# Reshaping a minibinder against a SnoaL-like domain-containing protein

Our target was a SnoaL-like domain-containing protein, with this sequence: MTTQTDQAEITGLVDRFFRALDAREFTPGWADGFLTPDARMETPLGTSEGAAAVRATEEALGRYDRTQHLASGVIADTDERADGAAGTARASWNALMVHVHHDATLFQVGGVFEAELTRTGDGWRFARTAVRAVWTQGRPPARVARTPARQPSAPQVG

We began from this 73-residue minibinder: GFDIEELIELLEKNPEEFFDYLLENYFNGNPEVIENAKEYFLEVYEELKEEGASPEEIVEEAIEILAGYYFPI

A model of the two together, with the target as the first chain:
Amino acid sequence: MTTQTDQAEITGLVDRFFRALDAREFTPGWADGFLTPDARMETPLGTSEGAAAVRATEEALGRYDRTQHLASGVIADTDERADGAAGTARASWNALMVHVHHDATLFQVGGVFEAELTRTGDGWRFARTAVRAVWTQGRPPARVARTPARQPSAPQVG
Amino acid sequence: GFDIEELIELLEKNPEEFFDYLLENYFNGNPEVIENAKEYFLEVYEELKEEGASPEEIVEEAIEILAGYYFPI
């Protein structure tokens, strides 16, 4: 059961997280207000955890000139711990994610986020996130065709 | 995670089967999104092949393209 306060706090966290992604003010510790220290970002390509998940997020966004993430329809369900404290939550929301390439063309994704959250002393934090695409228009960046000396490696997850 | 040797073997056998395998096993989305990713990969594959890219380099690029669709943050 989700209280109105928990719903509002989780919706606010989602909105602030998306705004932080677009603002790109990635000073050390920027993610501490959003993610648990060992947060997992799950993809079919593998799972990134903690600092690796933060780096993966920064790298993904850095492939574009700029981005705009819009969230809507946040649904949250919380579970209370046996000691009466709110402990965990699950949330989902619709996302429209617009990525602007350096040549001004677009890659747009309509998707769905799913998350698990943990209540900390400073509020809710994402402990796990996953996103799936529902539709796309345009194309993501490919790693630039090989340079003569070397190519960038795929993410080193496994 | 990925079995790189398996992916290289699939790529060398048939690039379309290689990408279908990745999409079926690692991508969550509707068929149109999967087809968009496949179409893009095949175009990039032809460019990399003409440039003499190794199978490992091509597999790495395929993973990067999938990351754009799968981790579309």
């Amino acid at each position: 059961m989700t209280t109105q306060t928990d719903q509002a706090e989780i919706t606010g966290l989602v909105d602030r997280f998306f705004r932080a992604l677009d603002a790109r003010e990635f000073t050390p510790g920027w993610a501490d207000g959003f993610l648990t220290p060992d947060a997992r970002m799950e993809t079919p390509l593998g799972t990134s955890e903690g600092a690796a998940a933060v780096r993966a997020t920064e790298e993904a966004l850095g492939r574009y000139d700029r981005t705009q993430h819009l969230a809507s329809g946040v649904i949250a369900d919380t579970d209370e711990r046996a000691d009466g404290a709110a402990g965990t939550a699950r949330a989902s929301w619709n996302a429209l994610m617009v990525h602007v390439h350096h040549d001004a063309t677009l890659f747009q994704v309509g998707g769905v986020f799913e998350a698990e959250l943990t209540r900390t002393g400073d509020g809710w934090r994402f402990a796990r996130t996953a996103v799936r695409a529902v539709w796309t228009q345009g194309r993501p960046p490919a790693r630039v065709a090989r340079t003569p000396a070397r190519q960038p490696s795929a993410p080193q997850v496994g | 995670g990925f079995d790189i040797e398996e992916l290289i073997e699939l790529l060398e056998k048939n690039p379309e089967e290689f990408f279908d395998y990745l999409l079926e096993n690692y991508f969550n989305g509707n068929p149109e999104v999967i087809e968009n990713a496949k179409e893009y990969f095949l175009e990039v594959y032809e460019e990399l092949k003409e440039e003499g890219a190794s199978p490992e380099e091509i597999v790495e690029e395929a993973i990067e393209i999938l990351a754009g669709y799968y981790f579309p943050i």

Every structure and every effect on binding that follows came from a model's assessment of the interface, and none was measured.

## Variant 1

Let's start with Phe2Trp, Leu66Met and Pro72Tyr. The binder's Phe2 rested on target Leu45, which Leu66 only grazed. Pro72 sat against the target's Met97, Val109 and Val131, its backbone hydrogen-bonded to His99.

Predicted binding after these substitutions was reduced. Tyr72 kept proline's contacts and added target Ala133, while Trp2 and Met66 both met Leu45. The extra contacts brought no net benefit, perhaps because proline's rigidity mattered.

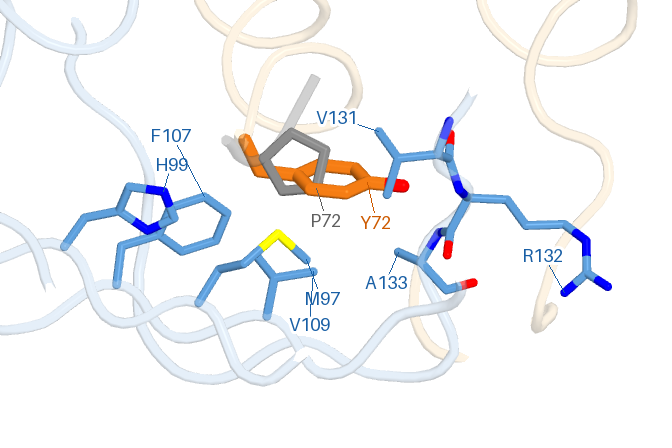
Pro72Tyr beside target Met97, His99, Val109 and Val131, with the old side chain gray, the new one orange and target residues blue. Here and below, any dashes link polar atoms that lie close in one sampled model; a bond that most other predictions lack is treated as absent in the text.

## Variant 2

Next came Glu51Asp, Glu64Asn and Ile73Val. Glu51 had brushed target Arg146, and Glu64 lay against Arg143. The binder's terminal Ile73 touched target Leu21 and made backbone hydrogen bonds to His69 and His99.

The model suggested that these probably made no difference to binding, so the starting design remained the current lead. Asp51 had no stable partner, and Asn64 added a hydrogen bond to target Arg63. Val73 lost both histidine bonds but gained target Phe113, so gains and losses may have cancelled.

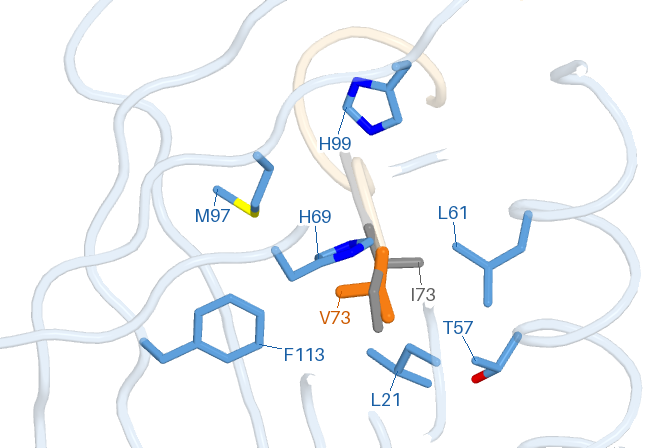
Ile73Val among target Leu21, His69, His99 and Phe113.

## Variant 3

Phe2Trp returned, now with Glu64His and Pro72Gly. On the target, the original residues touched Leu45, Arg143 and the hydrophobic patch around Val109, respectively.

For predicted binding, the combination was detrimental. Trp2 stayed on target Leu45, and His64 added Arg63 and Ala142. Gly72 kept the backbone bond to target His99 but had no side chain to cover the patch, a plausible cause of the decline.

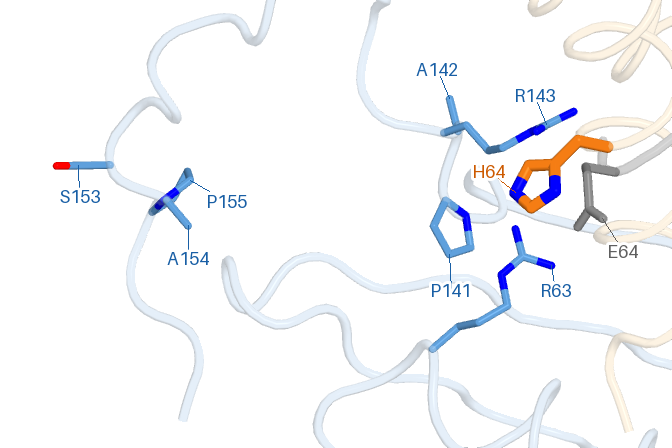
Glu64His near target Arg63, Ala142 and Arg143.

## Variant 4

Now consider Val33Leu, Glu39Phe and Tyr70Arg. In the binder's third helix, Val33 lay on target Ala133, Trp135 and Thr136, and Glu39 skimmed Arg139. In its fourth, Tyr70 covered target Thr43 and Pro44.

Computed binding after these changes was sharply reduced. The model could not place the binder reliably, leaving no new contacts to interpret. Crowding at position 33 or a poorly accommodated charge at 70 could have contributed.

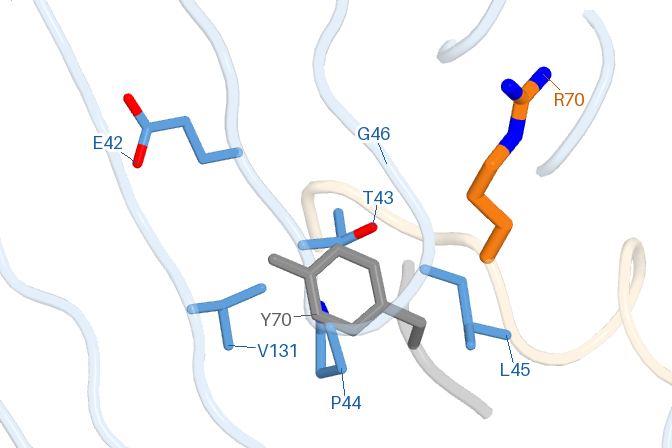
Tyr70Arg beside target Thr43, Pro44 and Leu45.

## Variant 5

Here the substitutions were Phe2Ile, Tyr40Asp and Glu64Phe. Phe2 and Glu64 touched target Leu45 and Arg143, respectively. Tyr40 lay along target Arg139 and Pro140, hydrogen-bonding to the proline's backbone.

By prediction, these probably improved binding, and all three entered the current lead. Ile2 kept target Leu45, and Asp40 formed salt bridges with target Arg139 and Arg146. Phe64 spread across the target's Arg63, Pro141, Ala142 and Arg143, adding a backbone bond to Arg63. The arginine-rich loop seemed to suit both an acid for its charges and a ring for its nonpolar parts, although neither was tested alone.

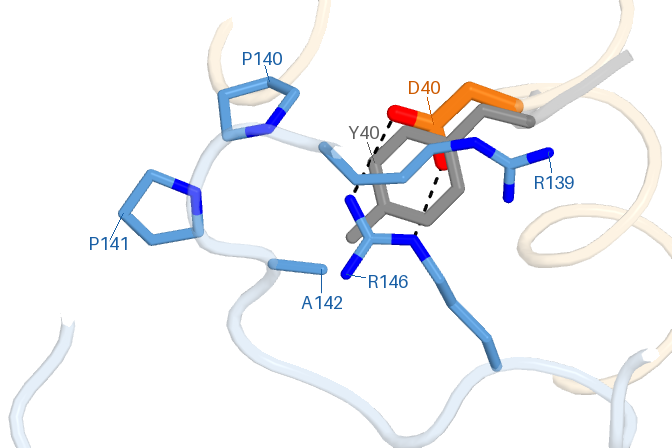
Tyr40Asp with target Arg139, Pro140 and Arg146.

## Variant 6

Onto that design went Asn30Ala, Glu46Lys and Glu61Asp. Asn30 had bonded to the backbone of target Val134, and Glu46 had no regular partner. Glu61 held target Arg143 through both a salt bridge and a hydrogen bond to its backbone.

For modelled binding, this set was unfavorable. Ala30 made a backbone bond with target Ala133, and Lys46 stayed free. The shorter Asp61 kept the salt bridge but lost the hydrogen bond. These small exchanges did not clearly explain the result.

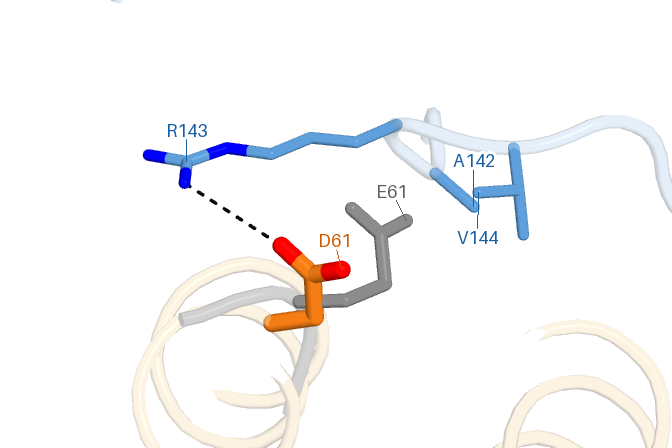
Glu61Asp beside target Ala142, Arg143 and Val144.

## Variant 7

Then we had Glu6Lys, Glu61Asn and Tyr70Val. Glu6 was off the interface, Glu61 held target Arg143, and Tyr70 now lay on target Pro44 and Leu45.

Predicted binding after the three substitutions was improved, making this the current lead. Lys6 made no lasting contact, Asn61 simply rested against target Arg143, and Val70 kept both of tyrosine's partners. A compact hydrophobic residue may have fitted that loop more comfortably, but the contacts offered no clear reason for the gain. The salt bridge from position 61 appeared dispensable.

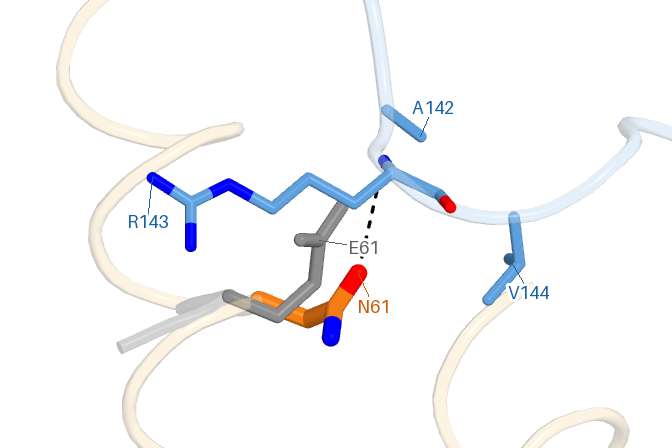
Glu61Asn beside target Ala142, Arg143 and Val144.

## Variant 8

Take Glu60Trp, Tyr69Leu and Phe71His. Glu60 had no consistent contact. Tyr69 touched target Phe107, Thr136 and Pro140, while Phe71 nestled among target Met41, Thr43, Ala56, Thr57 and Ala60.

In the model, these probably impaired binding severely, and no dependable arrangement of the complex emerged. Removing one aromatic ring and making another smaller and more polar may have undermined two hydrophobic anchors at once.

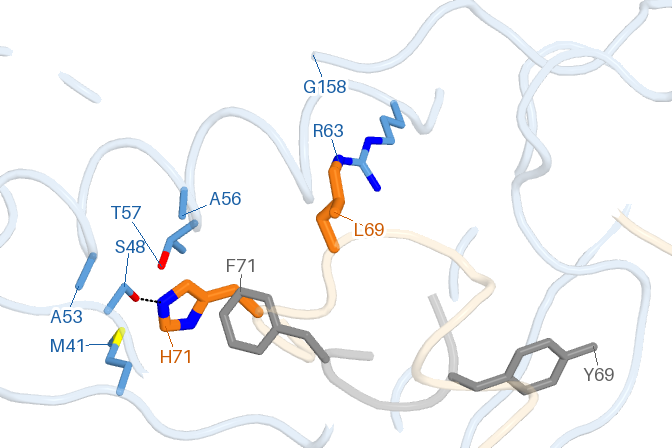
Phe71His and Tyr69Leu, with target Met41, Ala56, Thr57 and Arg63.

## Variant 9

Phe64Met, Tyr69His and Val70Thr all fell in the binder's fourth helix. Phe64 had spanned target Arg63 and Pro141 through Arg143; Tyr69 met target Phe107, Thr136 and Pro140; Val70 covered target Pro44 and Leu45.

For predicted binding, the trio was strongly detrimental. Met64 scarcely reached target Arg63, and His69 bonded to Thr136 but lost Phe107. Thr70 made a backbone bond with target Ala133, on a different part of the site, suggesting that the helix end had shifted as its hydrophobic contacts dwindled.

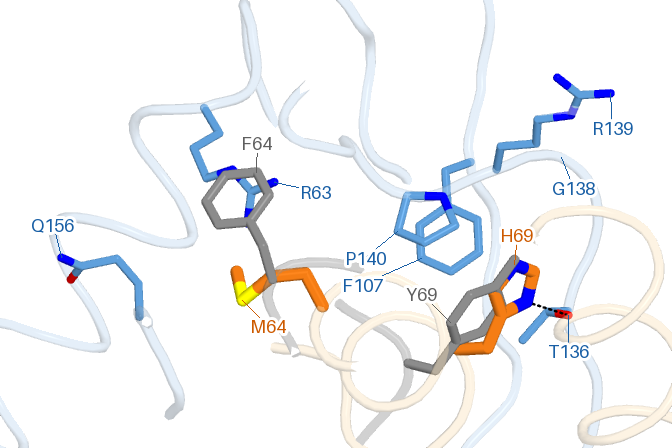
Tyr69His and Phe64Met among target Arg63, Phe107, Thr136 and Pro140.

## Variant 10

This variant carried Tyr26Phe, Glu43Leu and Val70Ala. Tyr26 had leaned on target Leu45, Glu43 paired with target Arg139, and Val70 touched target Pro44 and Leu45.

Binding after these substitutions was computed to be weaker. Ala70 kept its partners, but Phe26 made only glancing contact and Leu43 lost the salt bridge. Although the binder's Glu39 took up target Arg139, its Val33 slipped off Ala133 and Trp135. Several modest losses may have added up.

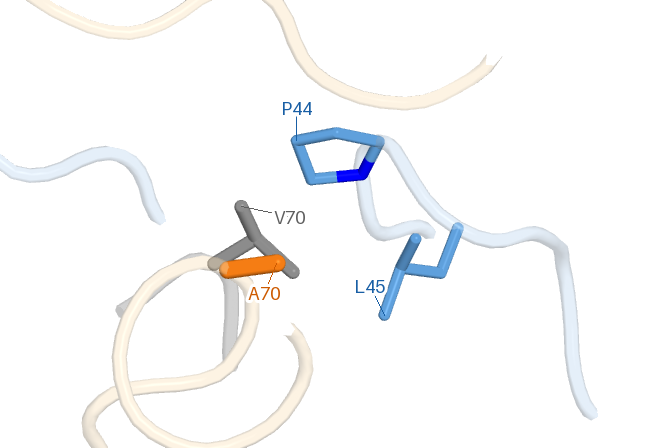
Val70Ala beside target Pro44 and Leu45.

## Variant 11

What about Ile34Ala, Glu35Lys and Ala67Lys? Neither Ile34 nor Glu35 engaged the target consistently, and Ala67 only just reached its Leu45 and Arg63.

The prediction was that these probably strengthened binding, and this became the current lead. Ala34 and Lys35 remained off the interface. Lys67 settled against target Leu45, and the binder's Ile73 gained target Ala60. Lysine's long hydrocarbon stem may have supplied useful packing, though indirect effects of the other two substitutions were also possible.

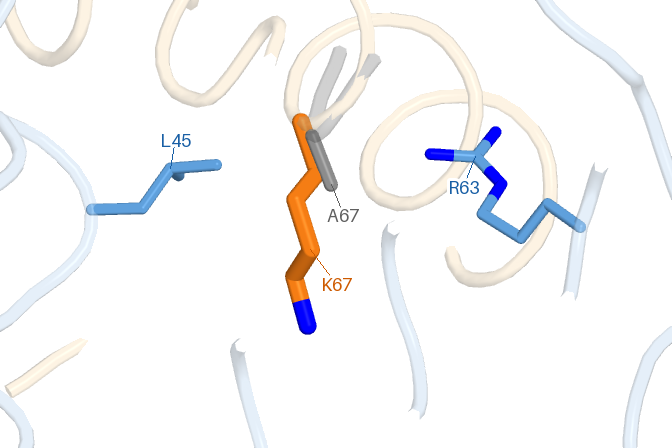
Ala67Lys with target Leu45 and Arg63.

## Variant 12

We move to Asn36Asp, Glu57Gln and Phe71Tyr. Asn36 had hydrogen-bonded to target Thr136, Glu57 grazed target Ala145, and Phe71 sat among target Met41, Thr43, Ala56 and Ala60.

For expected binding, these were detrimental. Asp36 kept its bond, and Gln57 touched target Pro148. Tyr71 hydrogen-bonded to target Thr57, but the binder's Ile73 lost both Thr57 and Ala60. Accommodating the hydroxyl may have disturbed the packing of the binder's tail.

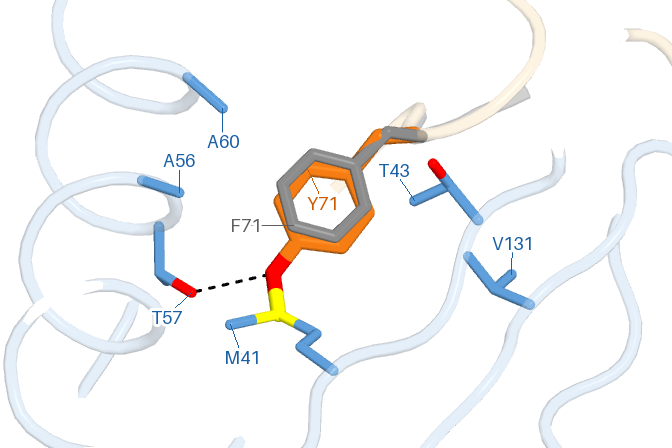
Phe71Tyr among target Met41, Thr43, Thr57 and Ala60.

## Variant 13

The next set was Ile63Val, Leu66Thr and Gly68Glu. The binder's Ile63 and Leu66 both pressed on target Leu45, while Gly68 lay just within reach of target Arg63, Phe107 and Pro140.

Modelled binding after this set was greatly reduced. Val63 nearly lost target Leu45, though Thr66 kept it. Glu68 formed a salt bridge with target Arg63 and touched Pro140, yet the binder's Asn28 came away from its partners. Thinner hydrophobic cover, or a side chain where glycine had left room, may have unsettled the fit.

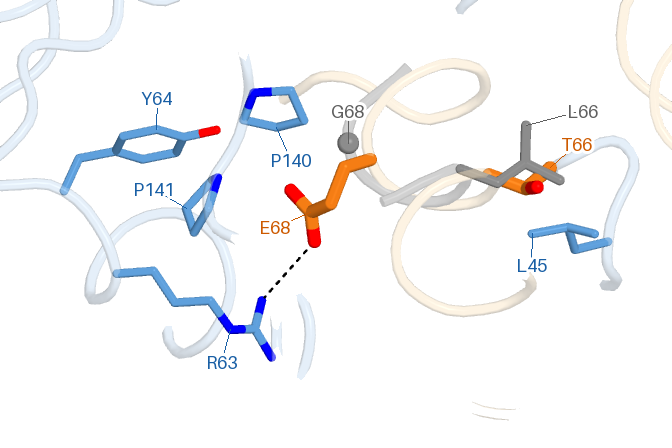
Gly68Glu and Leu66Thr near target Leu45, Arg63 and Pro140.

## Variant 14

Now look at Phe64Ala, Val70Glu and Ile73Leu. Phe64 had bridged target Arg63 and the Pro141 loop, and Val70 covered target Pro44 and Leu45. Ile73 touched target Thr57, Ala60 and Phe113, with a backbone bond to His99.

These probably impaired binding, according to the model. Ala64 gave up most of the ring's contacts, and Leu73 lost target Ala60. Glu70 kept its neighbors and bonded to the backbone of target Leu45. Lost nonpolar packing was a reasonable explanation, though no single substitution could be blamed.

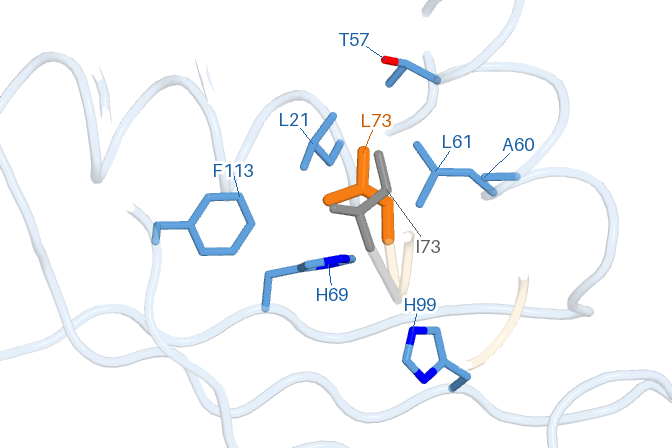
Ile73Leu among target Thr57, Ala60, His99 and Phe113.

## Variant 15

Asn28Lys, Asn30Ala and Glu56Lys followed. Asn28 had touched target Pro44 and Arg132 and bonded to the backbone of Val131. Asn30 lay on target Val134 and paired backbone to backbone with Ala133. Glu56 had no persistent partner.

For predicted binding, the changes were neutral, and the current lead stayed. Lys28 retained only target Pro44, Ala30 kept both contacts, and Lys56 remained free. Asn28's other contacts seemed expendable, and a backbone bond did not require asparagine.

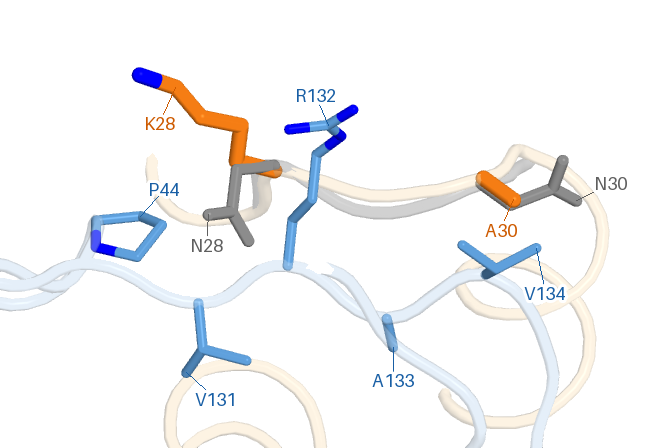
Asn28Lys and Asn30Ala beside target Pro44 and Val131 through Val134.

## Variant 16

Here we had Glu56Gln, Lys67Trp and Ile73Ser. Glu56 was off the interface, Lys67 lay on target Leu45, and Ile73 sat against target Thr57, Ala60 and Phe113.

Binding after these substitutions was predicted to be far weaker. Gln56 stayed free, and Trp67 added target Ala60 and Arg63. Ser73 made backbone bonds to target His69 and His99 and touched Leu61, but lost isoleucine's packing partners. Hydrogen bonds apparently could not replace that packing, although the bulky tryptophan may also have interfered.

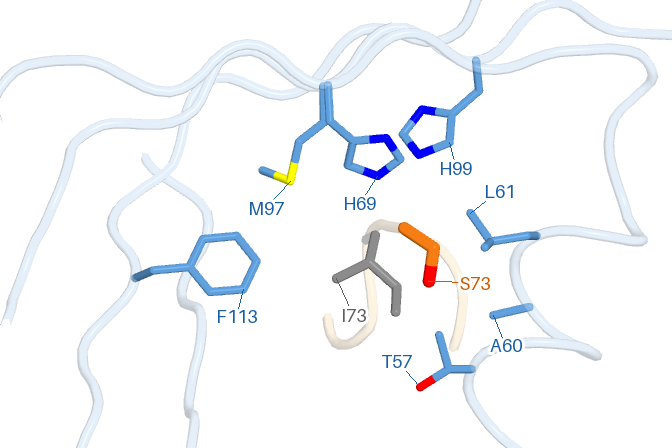
Ile73Ser among target Leu61, His69, His99 and Phe113.

## Variant 17

Turn to Val33Ile, Leu66Phe and Pro72Met. Val33 had lain along the target strand from Ala133 to Thr136, and Leu66 on target Leu45. Pro72 occupied the patch around target Val109 and bonded to His99.

By computation, these probably weakened binding a great deal. Phe66 kept target Leu45, but Ile33 almost left the strand. Met72 moved toward target Phe107 and Thr136, losing Met97, Val131 and the His99 bond. Larger side chains may have pried apart two closely fitted surfaces.

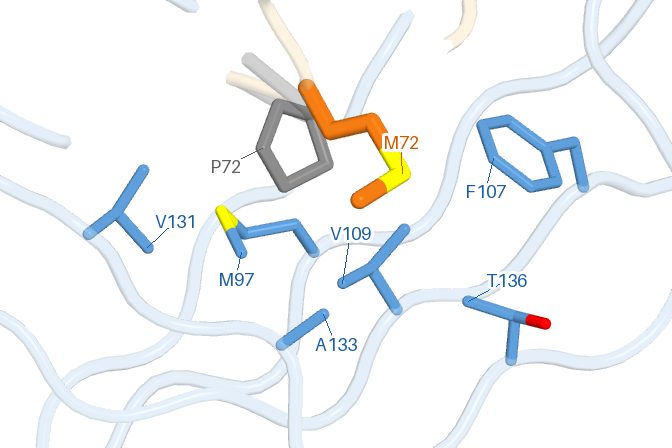
Pro72Met with target Met97, Phe107, Val109 and Thr136.

## Variant 18

Asn61Glu, Phe64Glu and Lys67Ala restored three starting residues. In the current lead, Asn61 bonded to the backbone of target Arg143, Phe64 spanned target Arg63 and the Pro141 loop, and Lys67 touched target Leu45.

For modelled binding, the reversal was neutral, and it was not kept. Glu64 and Ala67 made only faint contact, while Glu61 regained its salt bridge to target Arg143 and touched Ala142. That may have offset the lost packing, hinting at more than one way to hold this loop.

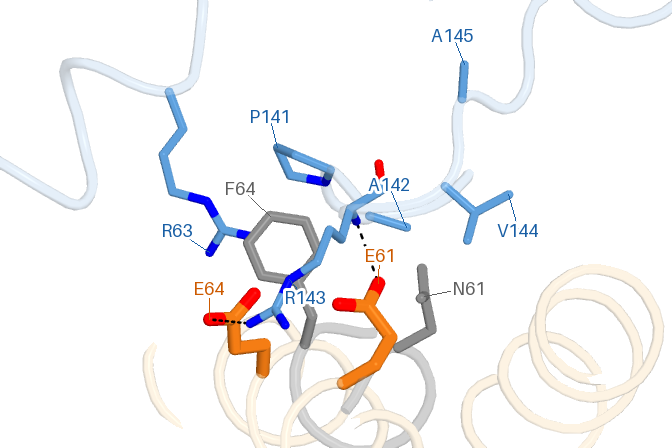
Asn61Glu and Phe64Glu near target Arg63, Pro141, Ala142 and Arg143.

## Variant 19

This variant combined Glu57Leu, Glu60Arg and Val70Ser. Glu57 had skimmed target Ala145, Glu60 had no stable contact, and Val70 covered target Pro44 and Leu45.

Predicted binding after these substitutions was essentially unchanged, so the current lead stood. Leu57 and Arg60 contributed little contact, and Ser70 kept both of valine's partners. New salt bridges from the binder's Glu47 and Glu51 to target Arg143 may have balanced contacts lost by its Asn28 and Ile63.

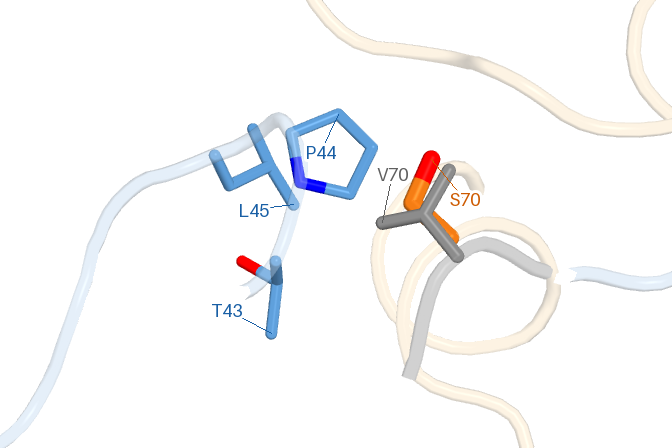
Val70Ser beside target Thr43, Pro44 and Leu45.

## What this target wanted

The best design overall was variant 11, with a confidently modelled interface and far better predicted binding than the start. It carried Phe2Ile, Glu6Lys, Ile34Ala, Glu35Lys, Tyr40Asp, Glu61Asn, Glu64Phe, Ala67Lys and Tyr70Val.

Here is its sequence: GIDIEKLIELLEKNPEEFFDYLLENYFNGNPEVAKNAKEDFLEVYEELKEEGASPEEIVENAIFILKGYVFPI

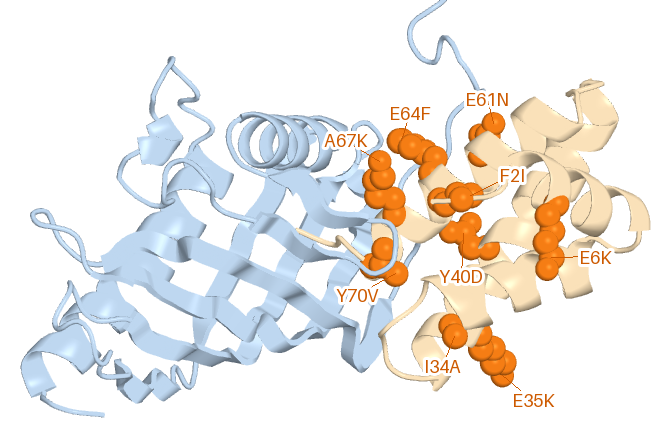
The whole final complex, with the target pale blue, the binder pale orange and side chains that differ from the start as orange spheres.

So what should you take away? Substitutions always came in threes, so each lesson is an inference. The predictions most consistently favored keeping the binder's hydrophobic end: aromatic Tyr69 against target Phe107, Phe71 beside target Met41, rigid Pro72 on target Met97, Val109 and Val131, and isoleucine or valine at 73 near target Phe113. In the best design, that tail's backbone also bonded to target His99.

Around those anchors, they favored a compact Val33 on the target's strand, glycine at binder position 68, and hydrocarbon from Ile63, Leu66, Lys67 and Val70 around target Leu45, though serine was tolerated at 70. The target's arginine-rich loop was best served by acids at binder positions 40 and 43, with either phenylalanine at 64 or glutamate at 61.

The predictions argued against enlarging binder positions 33, 68 or 72, removing the proline, or making 71 or 73 polar. An added hydrogen bond or salt bridge did not rescue predicted binding in variants that gave up the tail's close hydrophobic fit.